The target is the Aca2 repressor.

Target sequence: MTNKELQAIRKLLMLDVSEAAEHIGRVSARSWQYWESGRSAVPDDVEQEMLDLASVRIEMMSAIDKRLADGERPKLRFYNKLDEYLADNPDHNVIGWRLSQSVAALYYTEGHADLI

Starting nanobody, numbered sequentially along the chain: EVQLVESGGGLVKPGGSLRLSCAASGFILSRRNMAWFRQAPGKEREFVSAIKTDGKTEYADSVKGRFTISRDNAKNSLYLQMNSLRAEDTAVYYCARQFIFSDRFTPKNMKYWGQGTLVTVSS

The predicted pose of the binder on its target:
């Protein structure tokens, strides 16, 4: 995984550098920025986790696509605050919250969903 | 590719001890929350013990004081020391790694599982 590919996936997932560094890399934000700048190579375990998260996002999208194929226009909750997300998803964390935002925003901007 | 390989299961008498091992590959074990689960015949998979990235540990009430979870970062391995074994501890034991988006140790919140190792506690 190149430095540009790492940054592209992080932004697609709506993760802040600090959130990705803390929860995915278990490193400082500065160390994560070294990976994205190309100063340091992206670790293989970080690459694997970022690709796994992208796959989870695709699975979430597939579930929504089935609702669209059934003729539904979904109303997708967009959680402005982490605490609101965790109230509905008590088993999850900030990574889950950002995944939910990334998917909801996609379907709204593609014209397929209303945000609530 | 993430792999988890358990070993160390076997037949042991009540009151005996076993040490289970889980060799991890494809990731740095100390950077992820790791857990042991077990499944007895005809029952659902249940939580046994966990170790978090900060080193804090959790135990099911049924195993507290008898089981000890640990890791060896140099060997990229997770361990479960099981002492004072009882017949009700008979199960297949699984090493598992949690989804990075989850903070709960339940079967649905685990992304990767080992093949399991059988522990039989019998006279």
């Amino acid at each position: 995984m190149t430095n540009k590919e790492l940054q592209a996936i992080r932004k697609l997932l709506m993760l802040d550098v600090s959130e990705a560094a803390e929860h995915i890399g278990r490193v400082s934000a500065r160390s994560w920025q070294y990976w994205e700048s190309g100063r340091s190579a992206v670790p293989d375990d970080v690459e694997q986790e970022m690709l796994d998260l992208a796959s989870v996002r695709i699975e979430m999208m597939s579930a929504i696509d089935k609702r669209l194929a059934d003729g539904e226009r979904p109303k997708l909750r967009f959680y402005n605050k982490l605490d609101e997300y965790l109230a509905d998803n008590p088993d999850h964390n900030v990574i889950g919250w950002r995944l939910s935002q990334s998917v909801a925003a996609l379907y709204y901007t593609e014209g397929h969903a209303d945000l609530i | 590719e993430v792999q988890l390989v358990e070993s160390g299961g076997g037949l042991v008498k009540p009151g005996g001890s076993l040490r289970l091992s889980c060799a991890a590959s494809g990731f740095i074990l100390s950077r992820r929350n790791m857990a042991w689960f077990r499944q007895a015949p005809g029952k659902e998979r249940e939580f046994v013990s966990a170790i978090k990235t900060d080193g804090k540990t959790e135990y099911a009430d049924s195993v507290k004081g008898r089981f000890t979870i640990s890791r060896d970062n140099a060997k990229n391995s997770l361990y479960l020391q099981m002492n004072s074994l009882r017949a009700e501890d008979t199960a297949v034991y699984y090493c598992a790694r949690q989804f990075i988006f989850s903070d709960r140790f339940t079967p649905k919140n685990m992304k990767y599982w080992g093949q399991g190792t059988l522990v039989t506690v019998s006279s």

All structures and outcomes described here come from computational predictions of the binding interface, not from measurements.

## Variant 1

Introduced into the starting binder's CDR3, Arg104Tyr and Lys111Arg are a predicted setback for binding. Tyr104 still lies against target Asp91 but cannot keep arginine's salt bridge. Arg111 pairs with target Asp52 and Glu59 and touches Val56, where lysine only grazed Asp52. These gains may be outweighed by the lost bridge and by losses elsewhere, including binder Arg32's hydrogen bond to the backbone of target Ile24. The starting design remains the current lead.

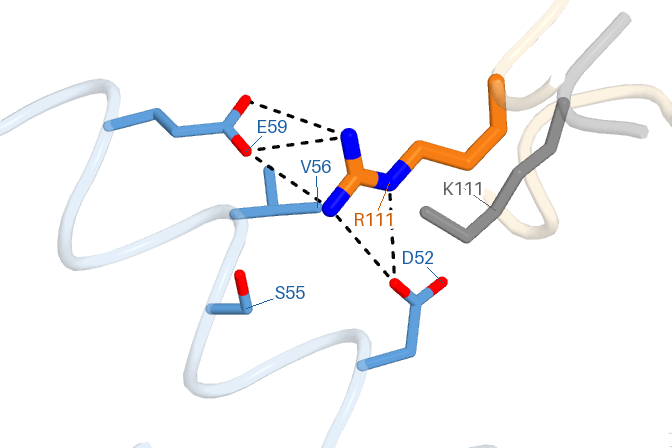
Lys111Arg, with the old side chain gray, the new one orange, and target Asp52, Val56 and Glu59 blue. Dashes in these pictures mark polar contacts in a single prediction; a bond that most other predictions lack is treated as absent in the text.

## Variant 2

The variant with Arg32Lys in CDR1 and Phe101Met, Ser102Ile and Arg104Lys in CDR3 is dropped, as it is predicted to bind far worse. In the current lead, Phe101 rests against target Val56, His92 and Ile95, while the other replaced residues supply hydrogen bonds or a salt bridge. The variant cannot be placed reliably on the target, so its contacts offer no explanation.

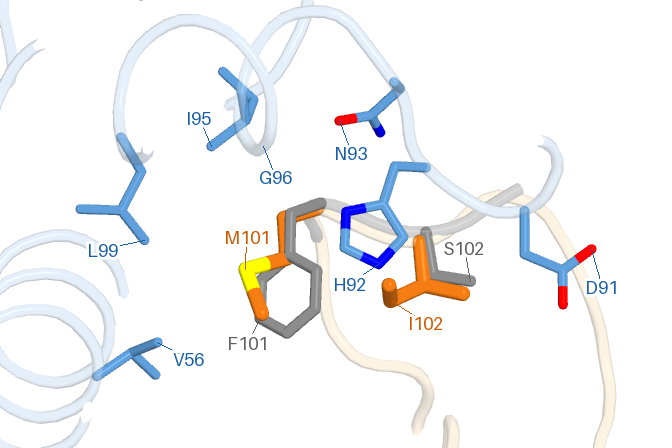
Phe101Met and Ser102Ile, with target Val56, Asp91, His92 and Ile95.

## Variant 3

Arg31Tyr in CDR1, with Ile100Ala, Asp103Asn and Arg104His in CDR3, makes predicted binding much weaker. No dependable binding geometry emerges. Plausibly, the binder misses its arginine salt bridges to target Asp45 and Asp91, and alanine cannot cover the surface that isoleucine met at target His23, Ile24, Glu49 and Leu53.

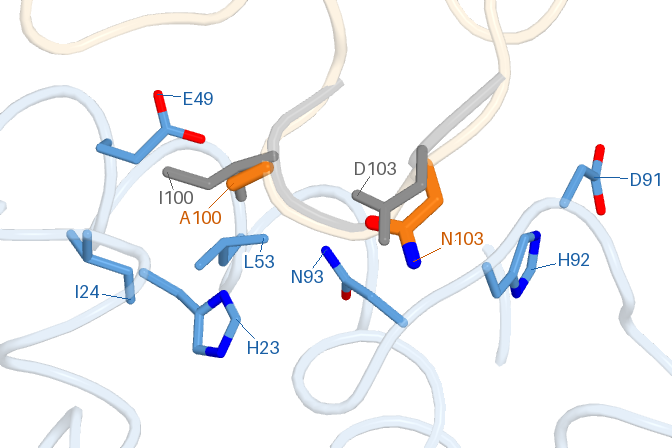
Ile100Ala and Asp103Asn, with target Ile24, Leu53, Asp91 and Asn93.

## Variant 4

Applied to CDR3, Ile100Val and Phe101Ile are predicted to benefit binding. The smaller Val100 keeps target Glu49 and Leu53 but releases His23 and Ile24. Ile101 stays against target His92 and Ile95 and trades Val56 for Gly96. Both retain their backbone hydrogen bonds to target Asn93.

Compact, branched side chains may let the loop settle better, since binder Phe99 now reaches target Asp52. Binder Arg32 also gains a salt bridge to target Asp45. This variant becomes the current lead.

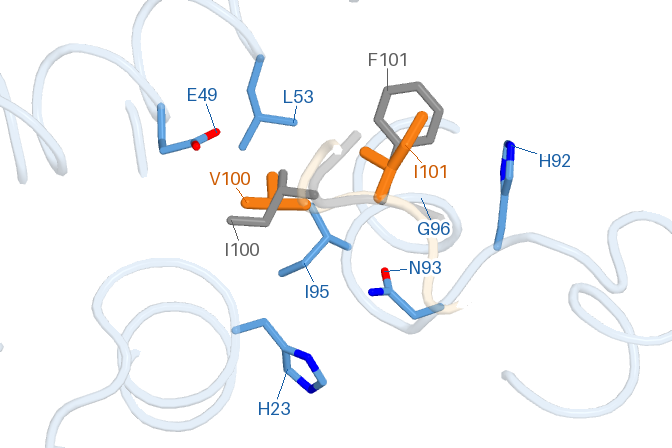
Ile100Val and Phe101Ile, with target Glu49, Leu53, Ile95 and Gly96.

## Variant 5

Computed affinity following Val100Arg, Ile101Ser, Arg104Tyr and Asn109Thr, all in CDR3, turns out far lower. The variant's position on the target is uncertain. One likely cost is that charged and polar side chains replace the hydrophobic pair that covered target Leu53 and Ile95.

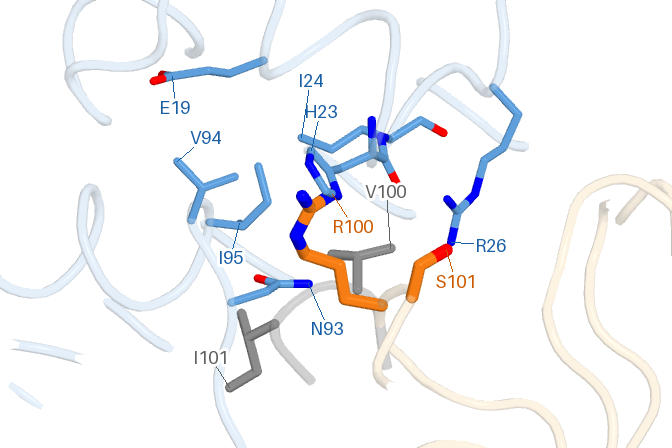
Val100Arg and Ile101Ser overlaid on the current lead's pose, with target His23, Ile24, Asn93 and Ile95.

## Variant 6

With Ser102Tyr and Thr106Arg in CDR3, the binder is expected to bind more strongly than the current lead. Ser102 hydrogen-bonded to the backbone of target Asp91, whereas the tyrosine ring lies against Asp91 and His92. Thr106 had no lasting contact, but the long, positive arginine reaches target Asp91 and forms a salt bridge. Either change could account for the gain, and both are carried forward.

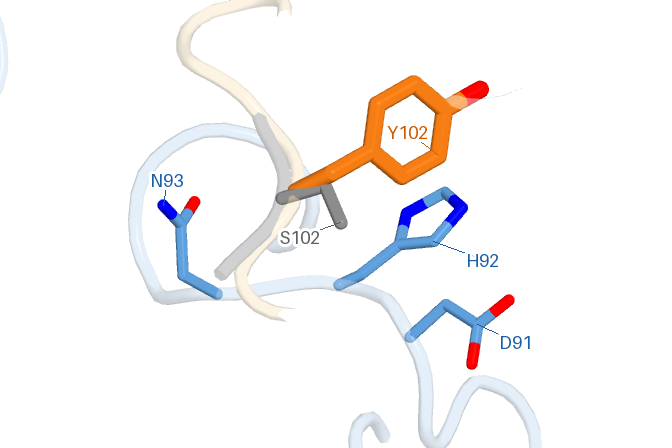
Ser102Tyr, with target Asp91, His92 and Asn93.

## Variant 7

Introduced together into CDR3, Phe99Ser, Tyr102Phe, Asp103Ser and Lys108Glu are a setback for modelled binding. Ser99 gives up the ring's packing against target Asp52, Leu53 and Val56. Glu108 puts a negative charge beside target Asp91, where lysine made a salt bridge. These seem the likeliest costs, because Phe102 preserves tyrosine's contacts and Ser103 still bonds to the target backbone.

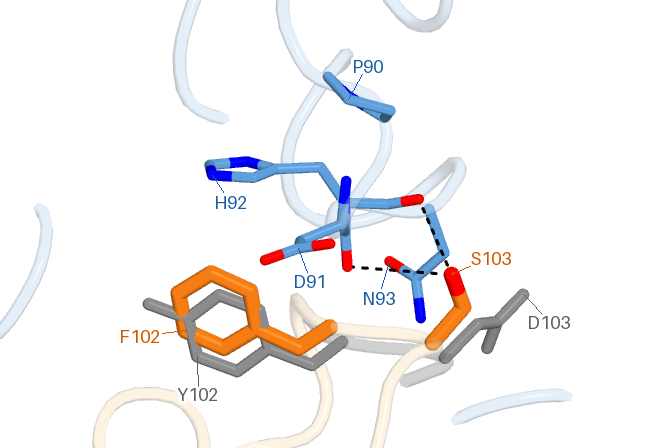
Asp103Ser and Tyr102Phe, with target Asp91, His92 and Asn93.

## Variant 8

The Val100Leu and Ile101Ser variant is predicted to bind far worse and is discarded. Leu100 adds contact with target Ile24, but Ser101 loses Gly96 and offers target Ile95 only a small polar side chain. Binder Phe99 also slips off target Asp52 and Leu53, and binder Lys108 loses its salt bridge. The backbone bonds to target Asn93 survive, suggesting that they are insufficient without good packing around them.

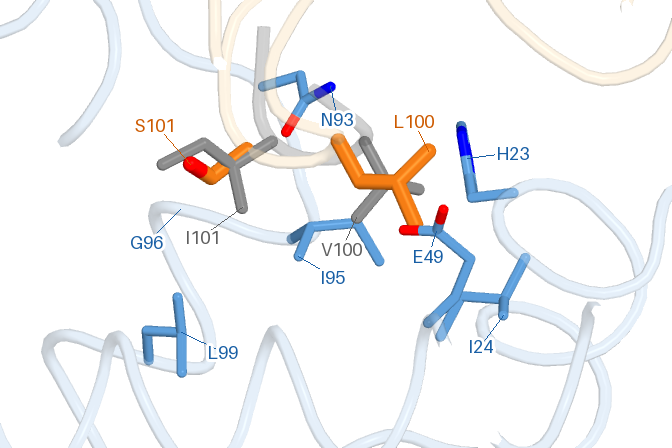
Val100Leu and Ile101Ser, with target Ile24, Asn93, Ile95 and Gly96.

## Variant 9

Ile101His and Arg106His make computed binding much weaker. His101 keeps target Ile95 but leaves Gly96 for Leu53, Val56 and Leu99, while binder Phe99 loses target Asp52 and Leu53. The polar ring may suit this hydrophobic patch poorly and crowd its neighbor. His106, shorter than arginine and mostly uncharged, only brushes target Asp91 and makes no salt bridge.

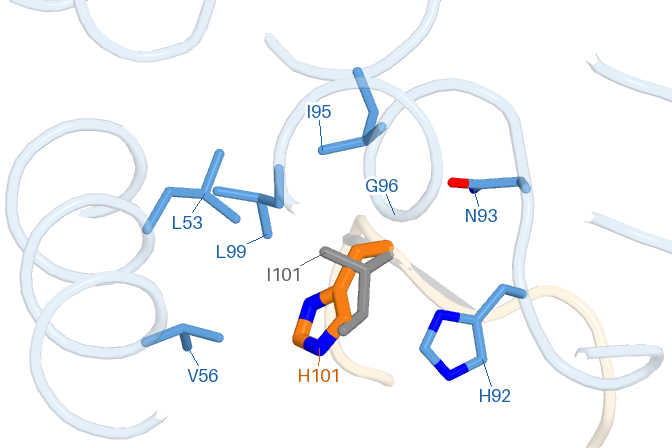
Ile101His, with target Leu53, Val56, Ile95 and Leu99.

## Variant 10

Applied to the current lead, Phe99Ser and Arg106Thr are predicted to be highly detrimental to binding. Neither short side chain holds a contact. The binder thus loses both the aromatic packing on the target helix around Leu53 and a salt bridge to target Asp91, which probably explains the drop. Binder Asn109's hydrogen bond to that aspartate disappears too.

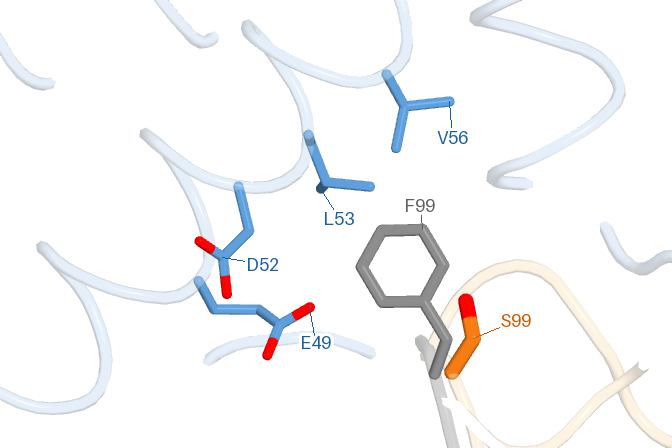
Phe99Ser, with target Asp52, Leu53 and Val56.

## Variant 11

Predicted affinity following Asn33Ser in CDR1 and Phe99His, Val100Pro and Asp103Ser in CDR3 turns out far lower. Of their predecessors' packing partners on the target, His99 keeps only Val56 and Pro100 only Leu53. Thinner coverage of this helix is a plausible cause, since Asn33 scarcely met the target and Ser103 still bonds to target Asp91.

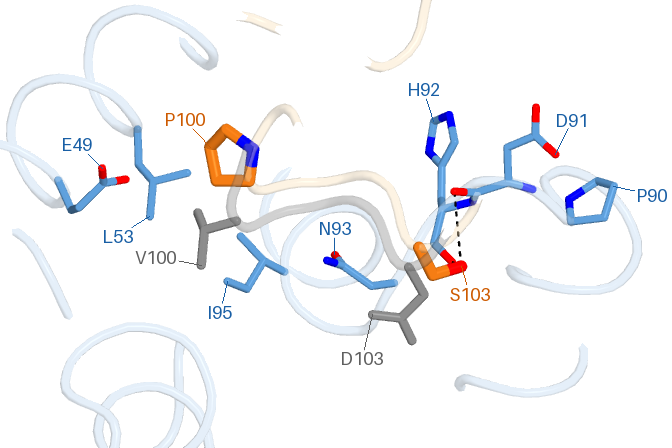
Val100Pro and Asp103Ser, with target Glu49, Leu53, Asp91 and His92.

## Variant 12

Carrying Ile28Thr in CDR1, Thr53Pro in CDR2, and Val100Pro and Asp103Ser in CDR3, the binder is modelled to bind much more weakly than the current lead. Local contacts explain little: Thr28 gains a backbone hydrogen bond to target Asp45, and both prolines keep their predecessors' partners. However, binder Phe99 loses target Asp52 and Leu53, and binder Asn109 loses its bond to target Asp91. The rigid Pro100 may distort CDR3, though its effect is not isolated.

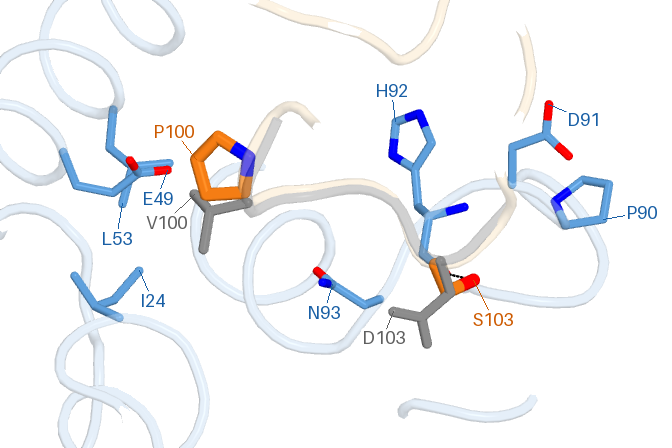
Val100Pro and Asp103Ser, with target Ile24, Leu53, His92 and Asn93.

## Variant 13

Introduced together, Thr53Pro in CDR2 and Gln98Arg, Asp103Ser and Arg104Lys in CDR3 are a predicted improvement for binding. Pro53 and Lys104 preserve packing on target Arg26 and Asp91, respectively, and Arg98, like glutamine, has no stable partner on the target. Ser103 exchanges aspartate's contacts with target Asn93 for hydrogen bonds to the backbone of Asp91 and His92, while binder Tyr102 gains a backbone bond to target Asn93.

Removing a negative charge near target Asp91 may help, but Asp103Ser also appears in variants that fare worse, so the credit belongs to the set. This variant becomes the current lead.

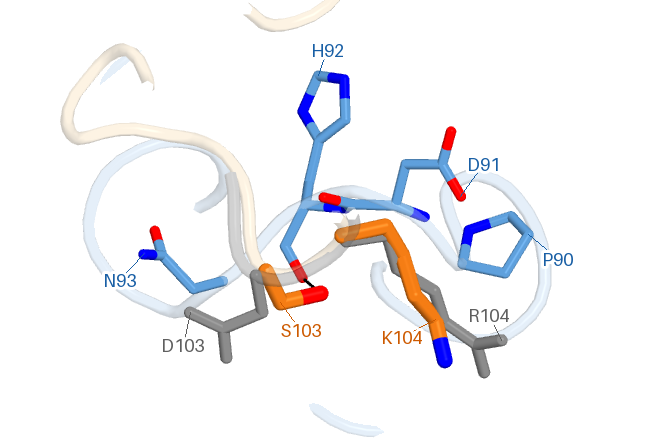
Asp103Ser and Arg104Lys, with target Pro90, Asp91, His92 and Asn93.

## Variant 14

The CDR3 variant with Phe99Tyr and Tyr112Met is dropped, being expected to bind worse. Tyr99 merely grazes target Val56, perhaps because its hydroxyl does not fit where phenylalanine lay against the helix. Met112 cannot reproduce tyrosine's hydrogen bond to target Asp52. New salt bridges from binder Lys111 to target Glu49 and Asp52 apparently fail to compensate.

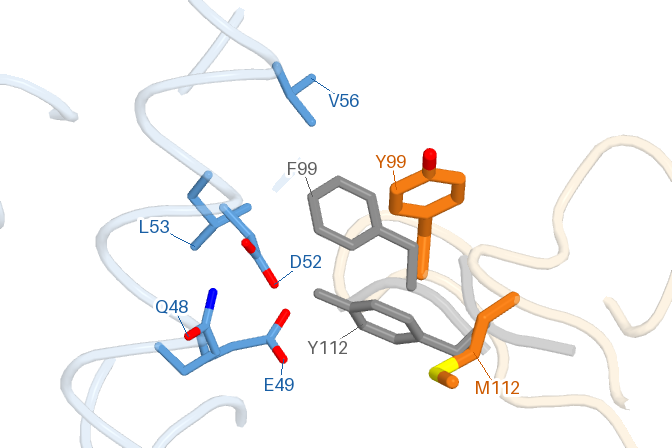
Phe99Tyr and Tyr112Met, with target Asp52, Leu53 and Val56.

## Variant 15

Arg32Tyr in CDR1 and Lys111Phe in CDR3 make predicted binding weaker. Tyr32 rests against target Arg26, Asp45 and Glu49, but forfeits arginine's salt bridges to those acids and its hydrogen bond to the Ile24 backbone. Phe111 keeps target Asp52 and adds Val56. On this acidic surface, extra packing seems a poor exchange for complementary charge.

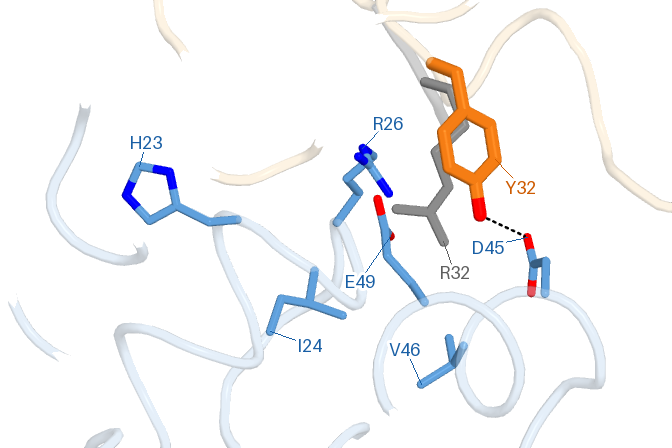
Arg32Tyr, with target Ile24, Arg26, Asp45 and Glu49.

## Variant 16

Applied together, Gly26Asn in CDR1 and Ile101Glu, Ser103Val and Lys111Phe in CDR3 are predicted to be strongly detrimental to binding. No trustworthy complex emerges, so any explanation is tentative. Glu101 would bring a charge to the nonpolar site at target Ile95 and Gly96, and Val103 lacks the hydroxyl with which serine bonded to the target backbone.

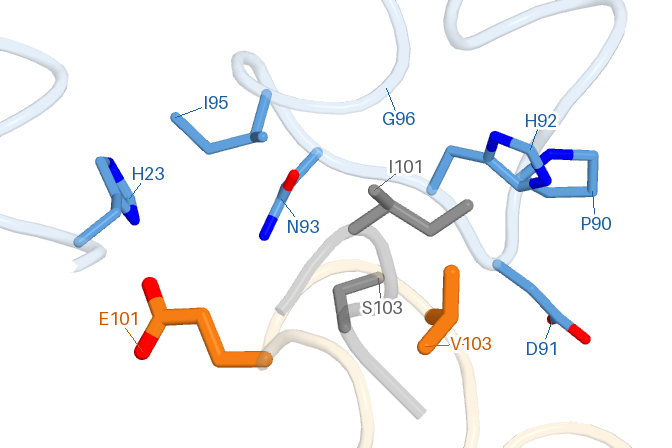
Ile101Glu and Ser103Val overlaid on the current lead's pose, with target Asp91, His92, Ile95 and Gly96.

## The final design

Variant 13 is the best overall and is predicted to bind far better than the starting nanobody, with a confidently modelled interface. It carries Thr53Pro, Gln98Arg, Ile100Val, Phe101Ile, Ser102Tyr, Asp103Ser, Arg104Lys and Thr106Arg.

Final sequence: EVQLVESGGGLVKPGGSLRLSCAASGFILSRRNMAWFRQAPGKEREFVSAIKPDGKTEYADSVKGRFTISRDNAKNSLYLQMNSLRAEDTAVYYCARRFVIYSKFRPKNMKYWGQGTLVTVSS

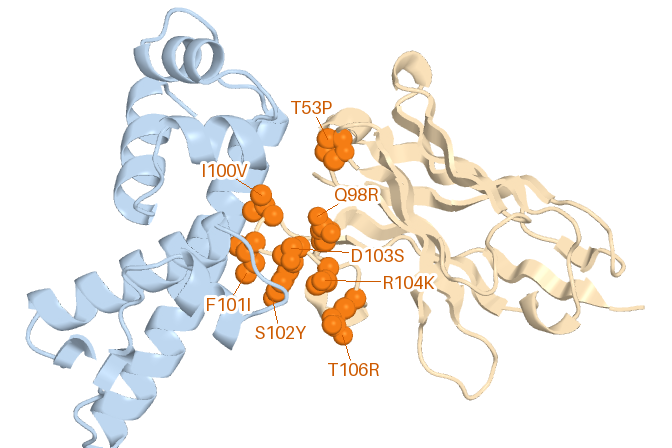
The final complex, with the target pale blue, the binder pale orange, and side chains that differ from the start as orange spheres.

Against Aca2, the predictions favor a closely fitted hydrophobic center in CDR3: Phe99 on target Asp52, Leu53 and Val56, Val100 on target Ile24, Glu49 and Leu53, and Ile101 on target Ile95 and Gly96. Beside it, an aromatic residue at binder position 102 and a small hydrogen-bonding one at 103 hold the target loop from Asp91 to Asn93. Around this center, the predictions favor positive charge, with binder Arg31, Arg32 and Arg97 facing target Asp45 and Glu49, and binder Arg106 and Lys108 facing target Asp91. Binder Tyr112 adds a hydrogen bond to target Asp52.

Because every variant combines mutations, these preferences remain inferences. They argue against polar or charged side chains at binder positions 99 to 101, proline at 100, negative charge near target Asp91, and trading established salt bridges for aromatic bulk.